The target is a bacterial methylated-DNA--[protein]-cysteine S-methyltransferase: MEQTGKRAAHGPEEFYEEVYSIVRQIPPGKVLTYGAIARMMGRPRHARLVGRALWGTPSGRGIPCHRVVNSRGGTAPGWDGQRNLLENEGVPFHRNGRVVLERCLWQPDGEPPDE

The starting binder is an antibody Fv: VH: DVQLVESGGGLVQPGGSRKLSCAASGFTFKNYEMHWVRQAPEMGLEWVAYIDAKGDDKYYGDTVKGRFTISRDNPKNTLFLQMTSLRSEDTAMYYCARDEGLFGKPHIGFKYWGQGTSVTVSS VL: NIMLTQSPSSLAVSAGERVTMSCKSTQSLFFSGYNKNFLAWYQQKPGQSPKLLIYWASTRDSGVPDRFTGSGSGTDFTLTINSVQPEDLAVYYCHQDFDLPTFGGGTKLEIK

The site spans the target's helical stretches P12 to Y20 and A47 to G56, along with loop residues including N70 to W79 and R98. Binder residues are marked heavy or light and numbered sequentially along each chain; unmarked residues belong to the target. Every structure and binding outcome here is computed rather than measured.

## Candidate 1

What does light F30I do in CDR-L1?

Result: Predicted binding is essentially unchanged, and the starting design remains the working design. Phenylalanine and isoleucine both only graze P12 and E13, which suggests the ring contributes little.

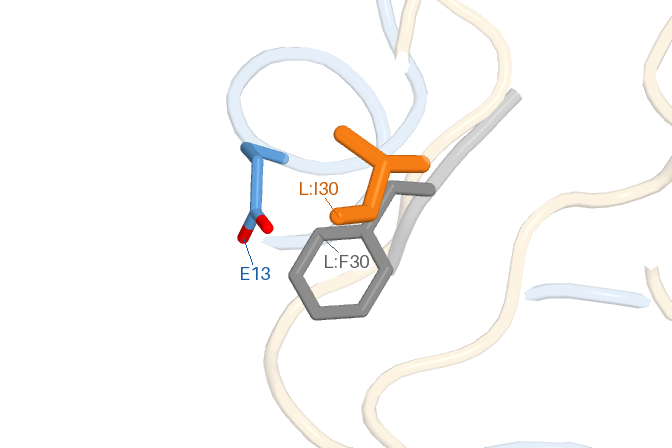
Light F30I beside E13, with the old side chain gray, the new one orange and the target blue, as in all close-ups. In every panel, a dashed line is a polar contact in that particular model; the description keeps to bonds found in a majority of the models.

## Candidate 2

How does heavy D99M/F103P fare in CDR-H3?

Result: It is predicted to bind more weakly and is set aside. Heavy D99 forms salt bridges with R48 and R52, whereas methionine finds no steady partner. Heavy F103 rests against W79, and proline meets W55 instead. Heavy E33 gains a salt bridge with R48, but removing an acid beside these arginines is plausibly costly, although neither replacement is tested alone.

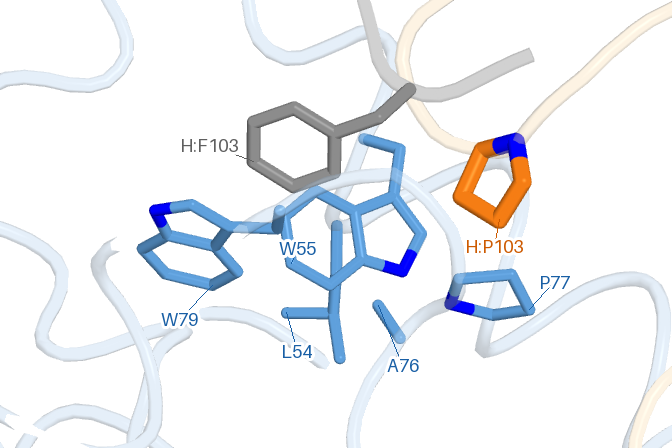
Heavy F103P with W55, P77 and W79.

## Candidate 3

What follows from light F31Y/S32Y in CDR-L1?

Result: Predicted binding is far weaker, so the pair is dropped. Light F31 lies against P12, E13, Y16 and P58, while light S32 hydrogen-bonds to E13 through backbone and side chain. The candidate cannot be placed reliably on the target, leaving its contacts unknown.

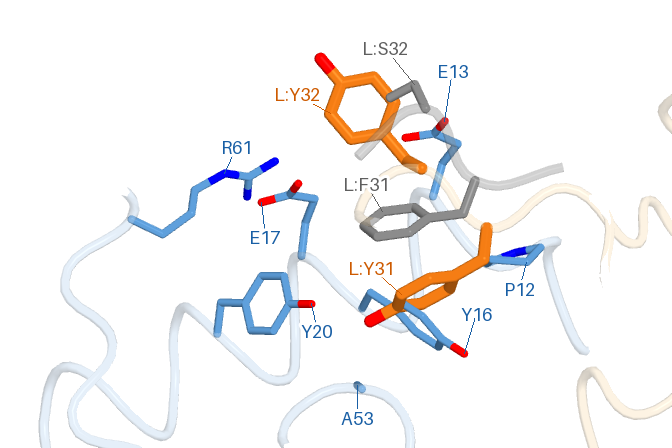
Light F31Y/S32Y laid onto the earlier pose, near P12, E13, Y16 and E17.

## Candidate 4

And heavy D56Q, in CDR-H2?

Result: This is predicted to bind much more weakly and is not kept. The aspartate hydrogen-bonds to N70, nestles against N70 and R72, and forms a salt bridge with R98. Glutamine yields no trustworthy pose; being longer and neutral, it probably suits this basic patch poorly.

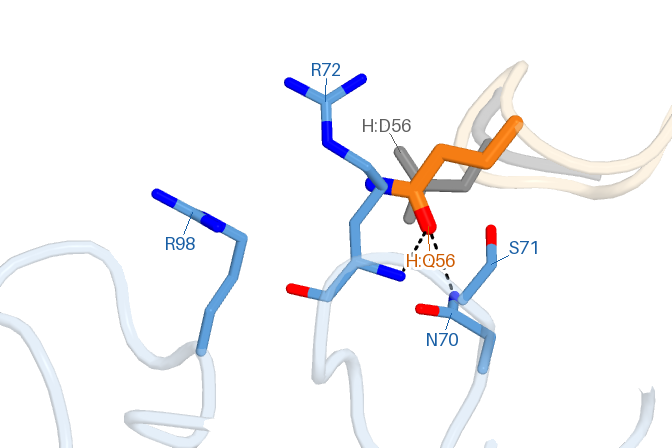
Heavy D56Q among N70, S71, R72 and R98.

## Candidate 5

What does light F31Y do alone?

Result: It is predicted to bind more tightly and becomes the working design. Tyrosine keeps the ring contacts with P12, E13 and Y16, gives up P58, and adds a hydrogen bond to E17. The hydroxyl may suit this acidic helix face, outweighing losses elsewhere, including the bond from heavy H107 to Y16. This points to light S32Y as the trouble in candidate 3.

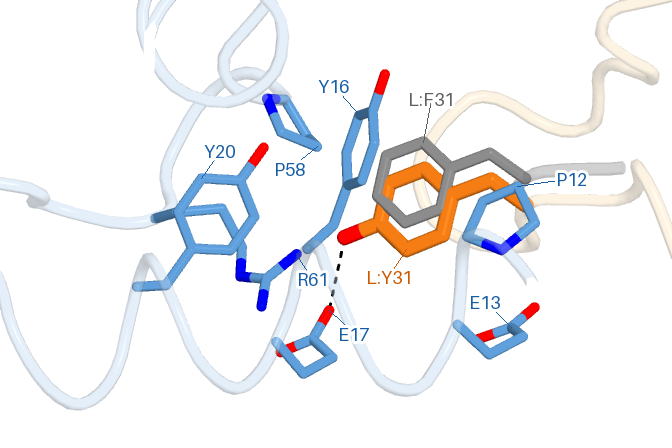
Light F31Y with P12, E13, Y16, E17 and P58.

## Candidate 6

Where does heavy K54Y/G104A, spanning CDR-H2 and CDR-H3, lead?

Result: The pair is predicted to bind more tightly and joins light F31Y in the working design. Heavy K54 touches only G74; tyrosine covers G74, T75 and P77 and hydrogen-bonds to the T75 backbone. Heavy G104 has a backbone hydrogen bond with W55, while alanine makes no lasting contact. Heavy L102 takes over W55 from heavy F103, which also leaves W79, and heavy H107 regains Y16. The ring's broader footprint is a plausible explanation, but the credit cannot be divided.

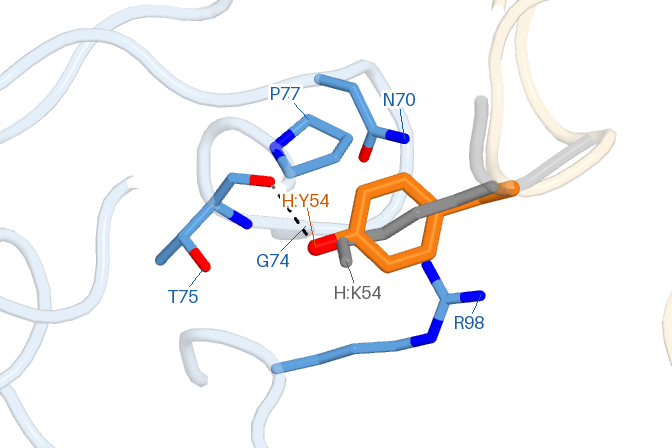
Heavy K54Y with G74, T75 and P77.

## Candidate 7

What happens with light F98N/L100R in CDR-L3?

Result: Far weaker binding is predicted, and the working design stands. Light F98 sits against G11, P12 and F15, and light L100 against R45 and H46. No dependable pose emerges. Asparagine gives up a hydrophobic ring and arginine may be repelled by R45, so either could be responsible.

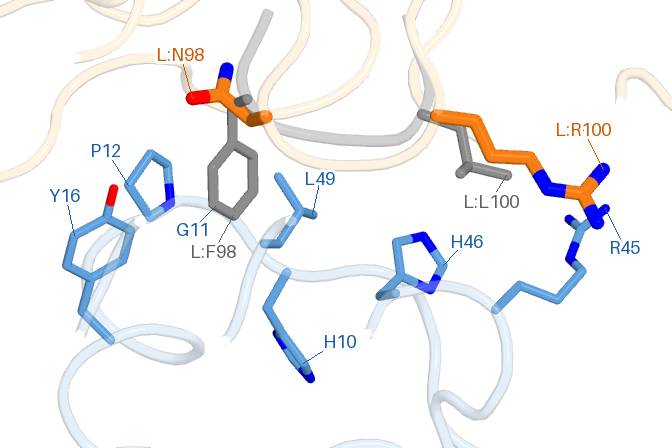
Light F98N/L100R laid onto the earlier pose, near G11, P12, R45 and H46.

## Candidate 8

How about light Y31R/S32D in CDR-L1?

Result: This pair is predicted to bind far more weakly and is discarded. Light Y31 contacts P12, E13 and Y16, and light S32 bonds to E13; their replacements leave the pose uncertain. Arginine lacks the ring, and aspartate would bring negative charge beside E13, though their effects are not separated.

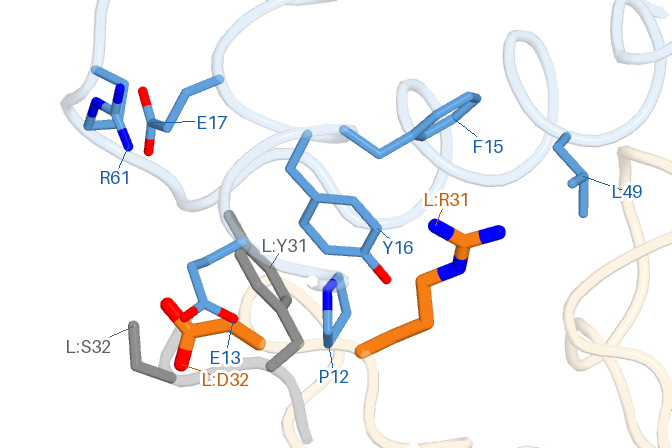
Light Y31R/S32D near P12, E13, Y16 and E17.

## Candidate 9

What comes of heavy P106G in CDR-H3 together with light F30P?

Result: Predicted binding becomes much weaker, and neither is retained. Heavy position 106 has no steady contact before or after. Light P30 presses against P12, which phenylalanine only brushes, and its backbone hydrogen-bonds to Y16. However, the pose shifts, and heavy E33 loses its salt bridge with R52. Removing one proline and adding another may reshape both loops.

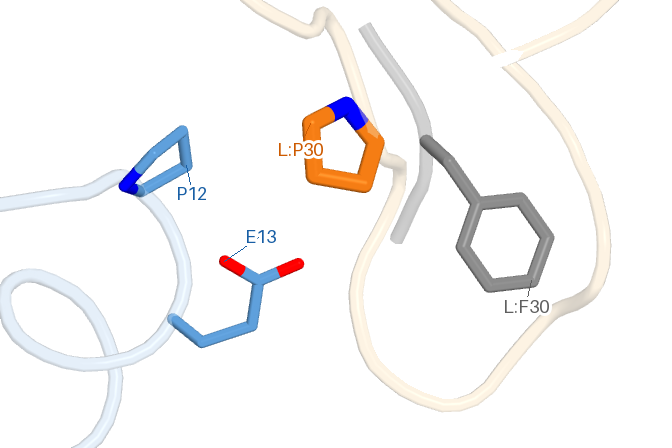
Light F30P near P12 and E13, with the old binder laid onto the new pose.

## Candidate 10

What is the effect of heavy Y54V/D57E in CDR-H2?

Result: The candidate is predicted to bind far more weakly and is left behind. Valine touches R72 in place of the tyrosine's G74, T75 and P77. Heavy D57 bonds to the backbone and side chain of S71, whereas glutamate turns to A47 and a salt bridge with R39. Heavy D52 and heavy D56 lose their hydrogen bonds to N70, so the new contacts apparently cannot replace the original network.

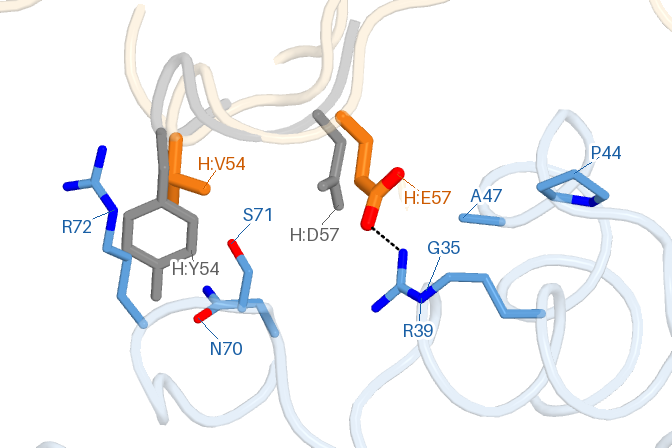
Heavy Y54V/D57E near R39, A47, S71 and R72, with the old binder laid onto the new pose.

## Candidate 11

What does heavy G101S do in CDR-H3?

Result: Predicted binding stays about level, and the working design keeps its glycine. Both residues merely skim R52, so there seems to be room for a small side chain but little for it to do.

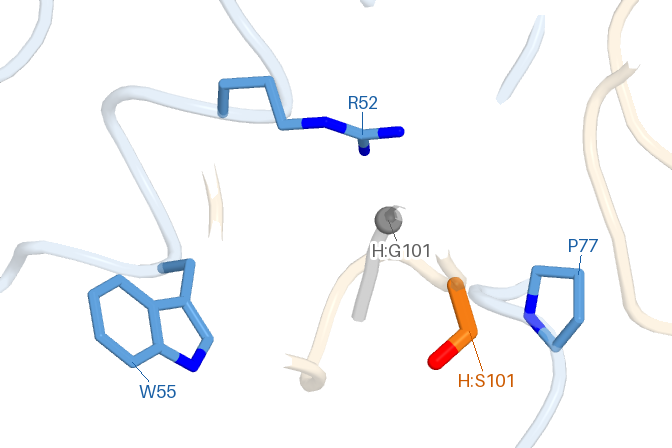
Heavy G101S near R52, W55 and P77.

## Candidate 12

How does light F98G fare?

Result: It is predicted to bind much more weakly and is not adopted. Glycine gives up G11, P12 and F15 and scarcely reaches L49. Light Y31 also loses E13, and light F38 loses P12. Consistent with candidate 7, the ring appears to fill a hydrophobic niche and support its neighbours.

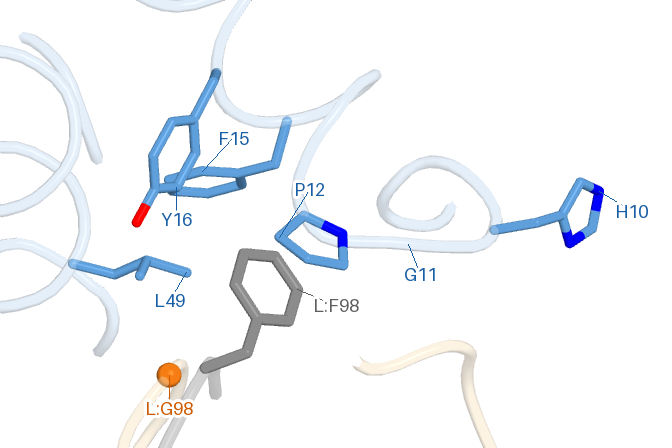
Light F98G with G11, P12, F15 and L49.

## Candidate 13

And heavy D57E by itself?

Result: Binding is predicted to be far weaker, so aspartate stays. Glutamate retains the bond to the S71 backbone but loses the one to its side chain, and heavy Y59 loses R45. Since the charge is the same, length seems to matter. This replacement could account for candidate 10, leaving the cost of heavy Y54V unknown.

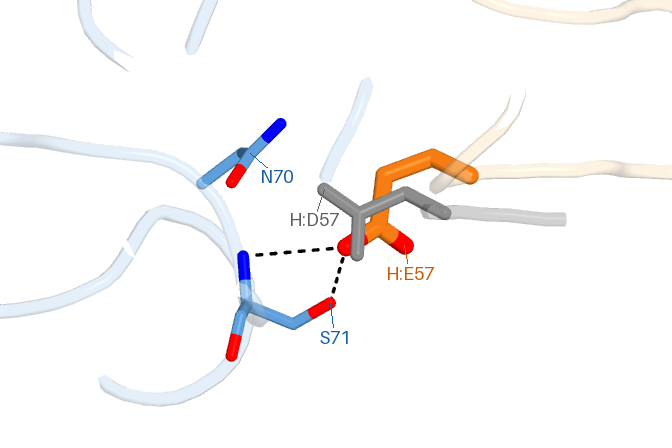
Heavy D57E beside N70 and S71.

## Candidate 14

What follows from light G33L/L100I, in CDR-L1 and CDR-L3?

Result: The pair is predicted to bind far more weakly and is passed over. Neither glycine nor leucine at light 33 contacts the target steadily, while light I100 keeps R45 but loses H46. The pose moves, separating heavy Y54 from P77 and light F38 from Y16. The local contacts hardly explain so large a change, and neither replacement is isolated.

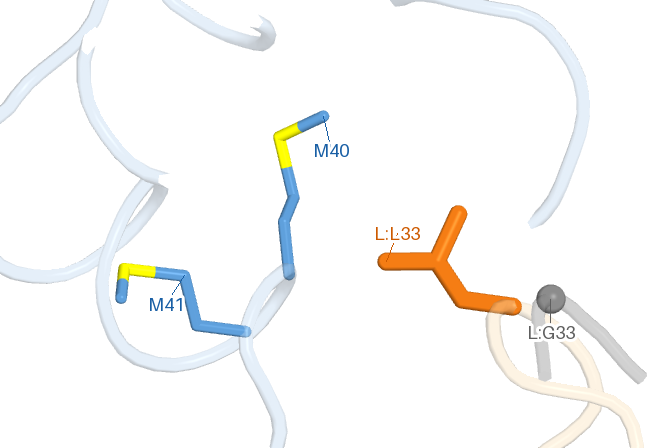
Light G33L with M40 and M41, the old binder laid onto the new pose.

## Candidate 15

What does heavy H107M do in CDR-H3?

Result: Much weaker binding is predicted, and histidine stays. Methionine still leans on R52 but loses the hydrogen bond to Y16. Candidate 5 improves despite losing that bond, so the ring's shape may matter too.

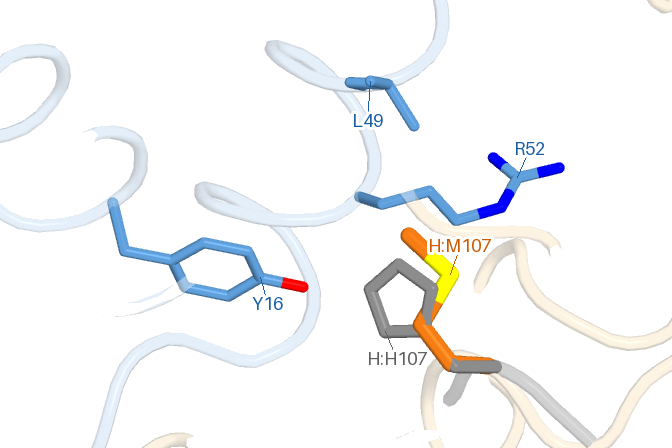
Heavy H107M with Y16, L49 and R52.

## What the target wants

The best design is candidate 6, carrying light F31Y and heavy K54Y/G104A, and it is predicted to bind far more tightly than the start: VH: DVQLVESGGGLVQPGGSRKLSCAASGFTFKNYEMHWVRQAPEMGLEWVAYIDAYGDDKYYGDTVKGRFTISRDNPKNTLFLQMTSLRSEDTAMYYCARDEGLFAKPHIGFKYWGQGTSVTVSS VL: NIMLTQSPSSLAVSAGERVTMSCKSTQSLFYSGYNKNFLAWYQQKPGQSPKLLIYWASTRDSGVPDRFTGSGSGTDFTLTINSVQPEDLAVYYCHQDFDLPTFGGGTKLEIK

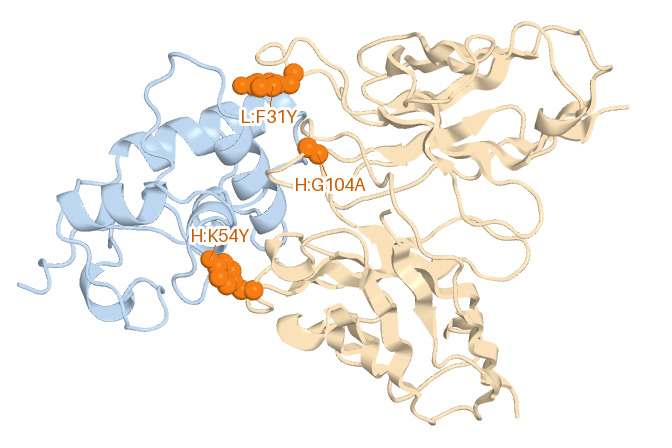
The final complex, with the target pale blue, the binder pale orange and changed side chains as orange spheres.

The predictions favor aromatic rings against the helix around P12: phenylalanine at light 98 and tyrosine at light 31, although that tyrosine's bond to E17 is absent from the final model. Next to it, they favor a small serine at light 32 bonding to E13, with histidine at heavy 107 reaching Y16.

On the N70 loop, they favor short acids at heavy 56 and 57, facing R98 and S71. Tyrosine at heavy 54 covers G74, T75 and P77, though it is tested only alongside heavy G104A. Heavy E33, heavy D99 and light D97 supply negative charge to R48 and R52.

The predictions argue against neutralizing heavy D56, lengthening heavy D57, or removing the rings of light F98 and heavy H107. Evidence from paired replacements also discourages bulk or negative charge at light 32, loss of the acid at heavy 99, and changes to light L100 or to loop prolines. Light F30I and heavy G101S, at the interface's edge, are tolerated without predicted gain.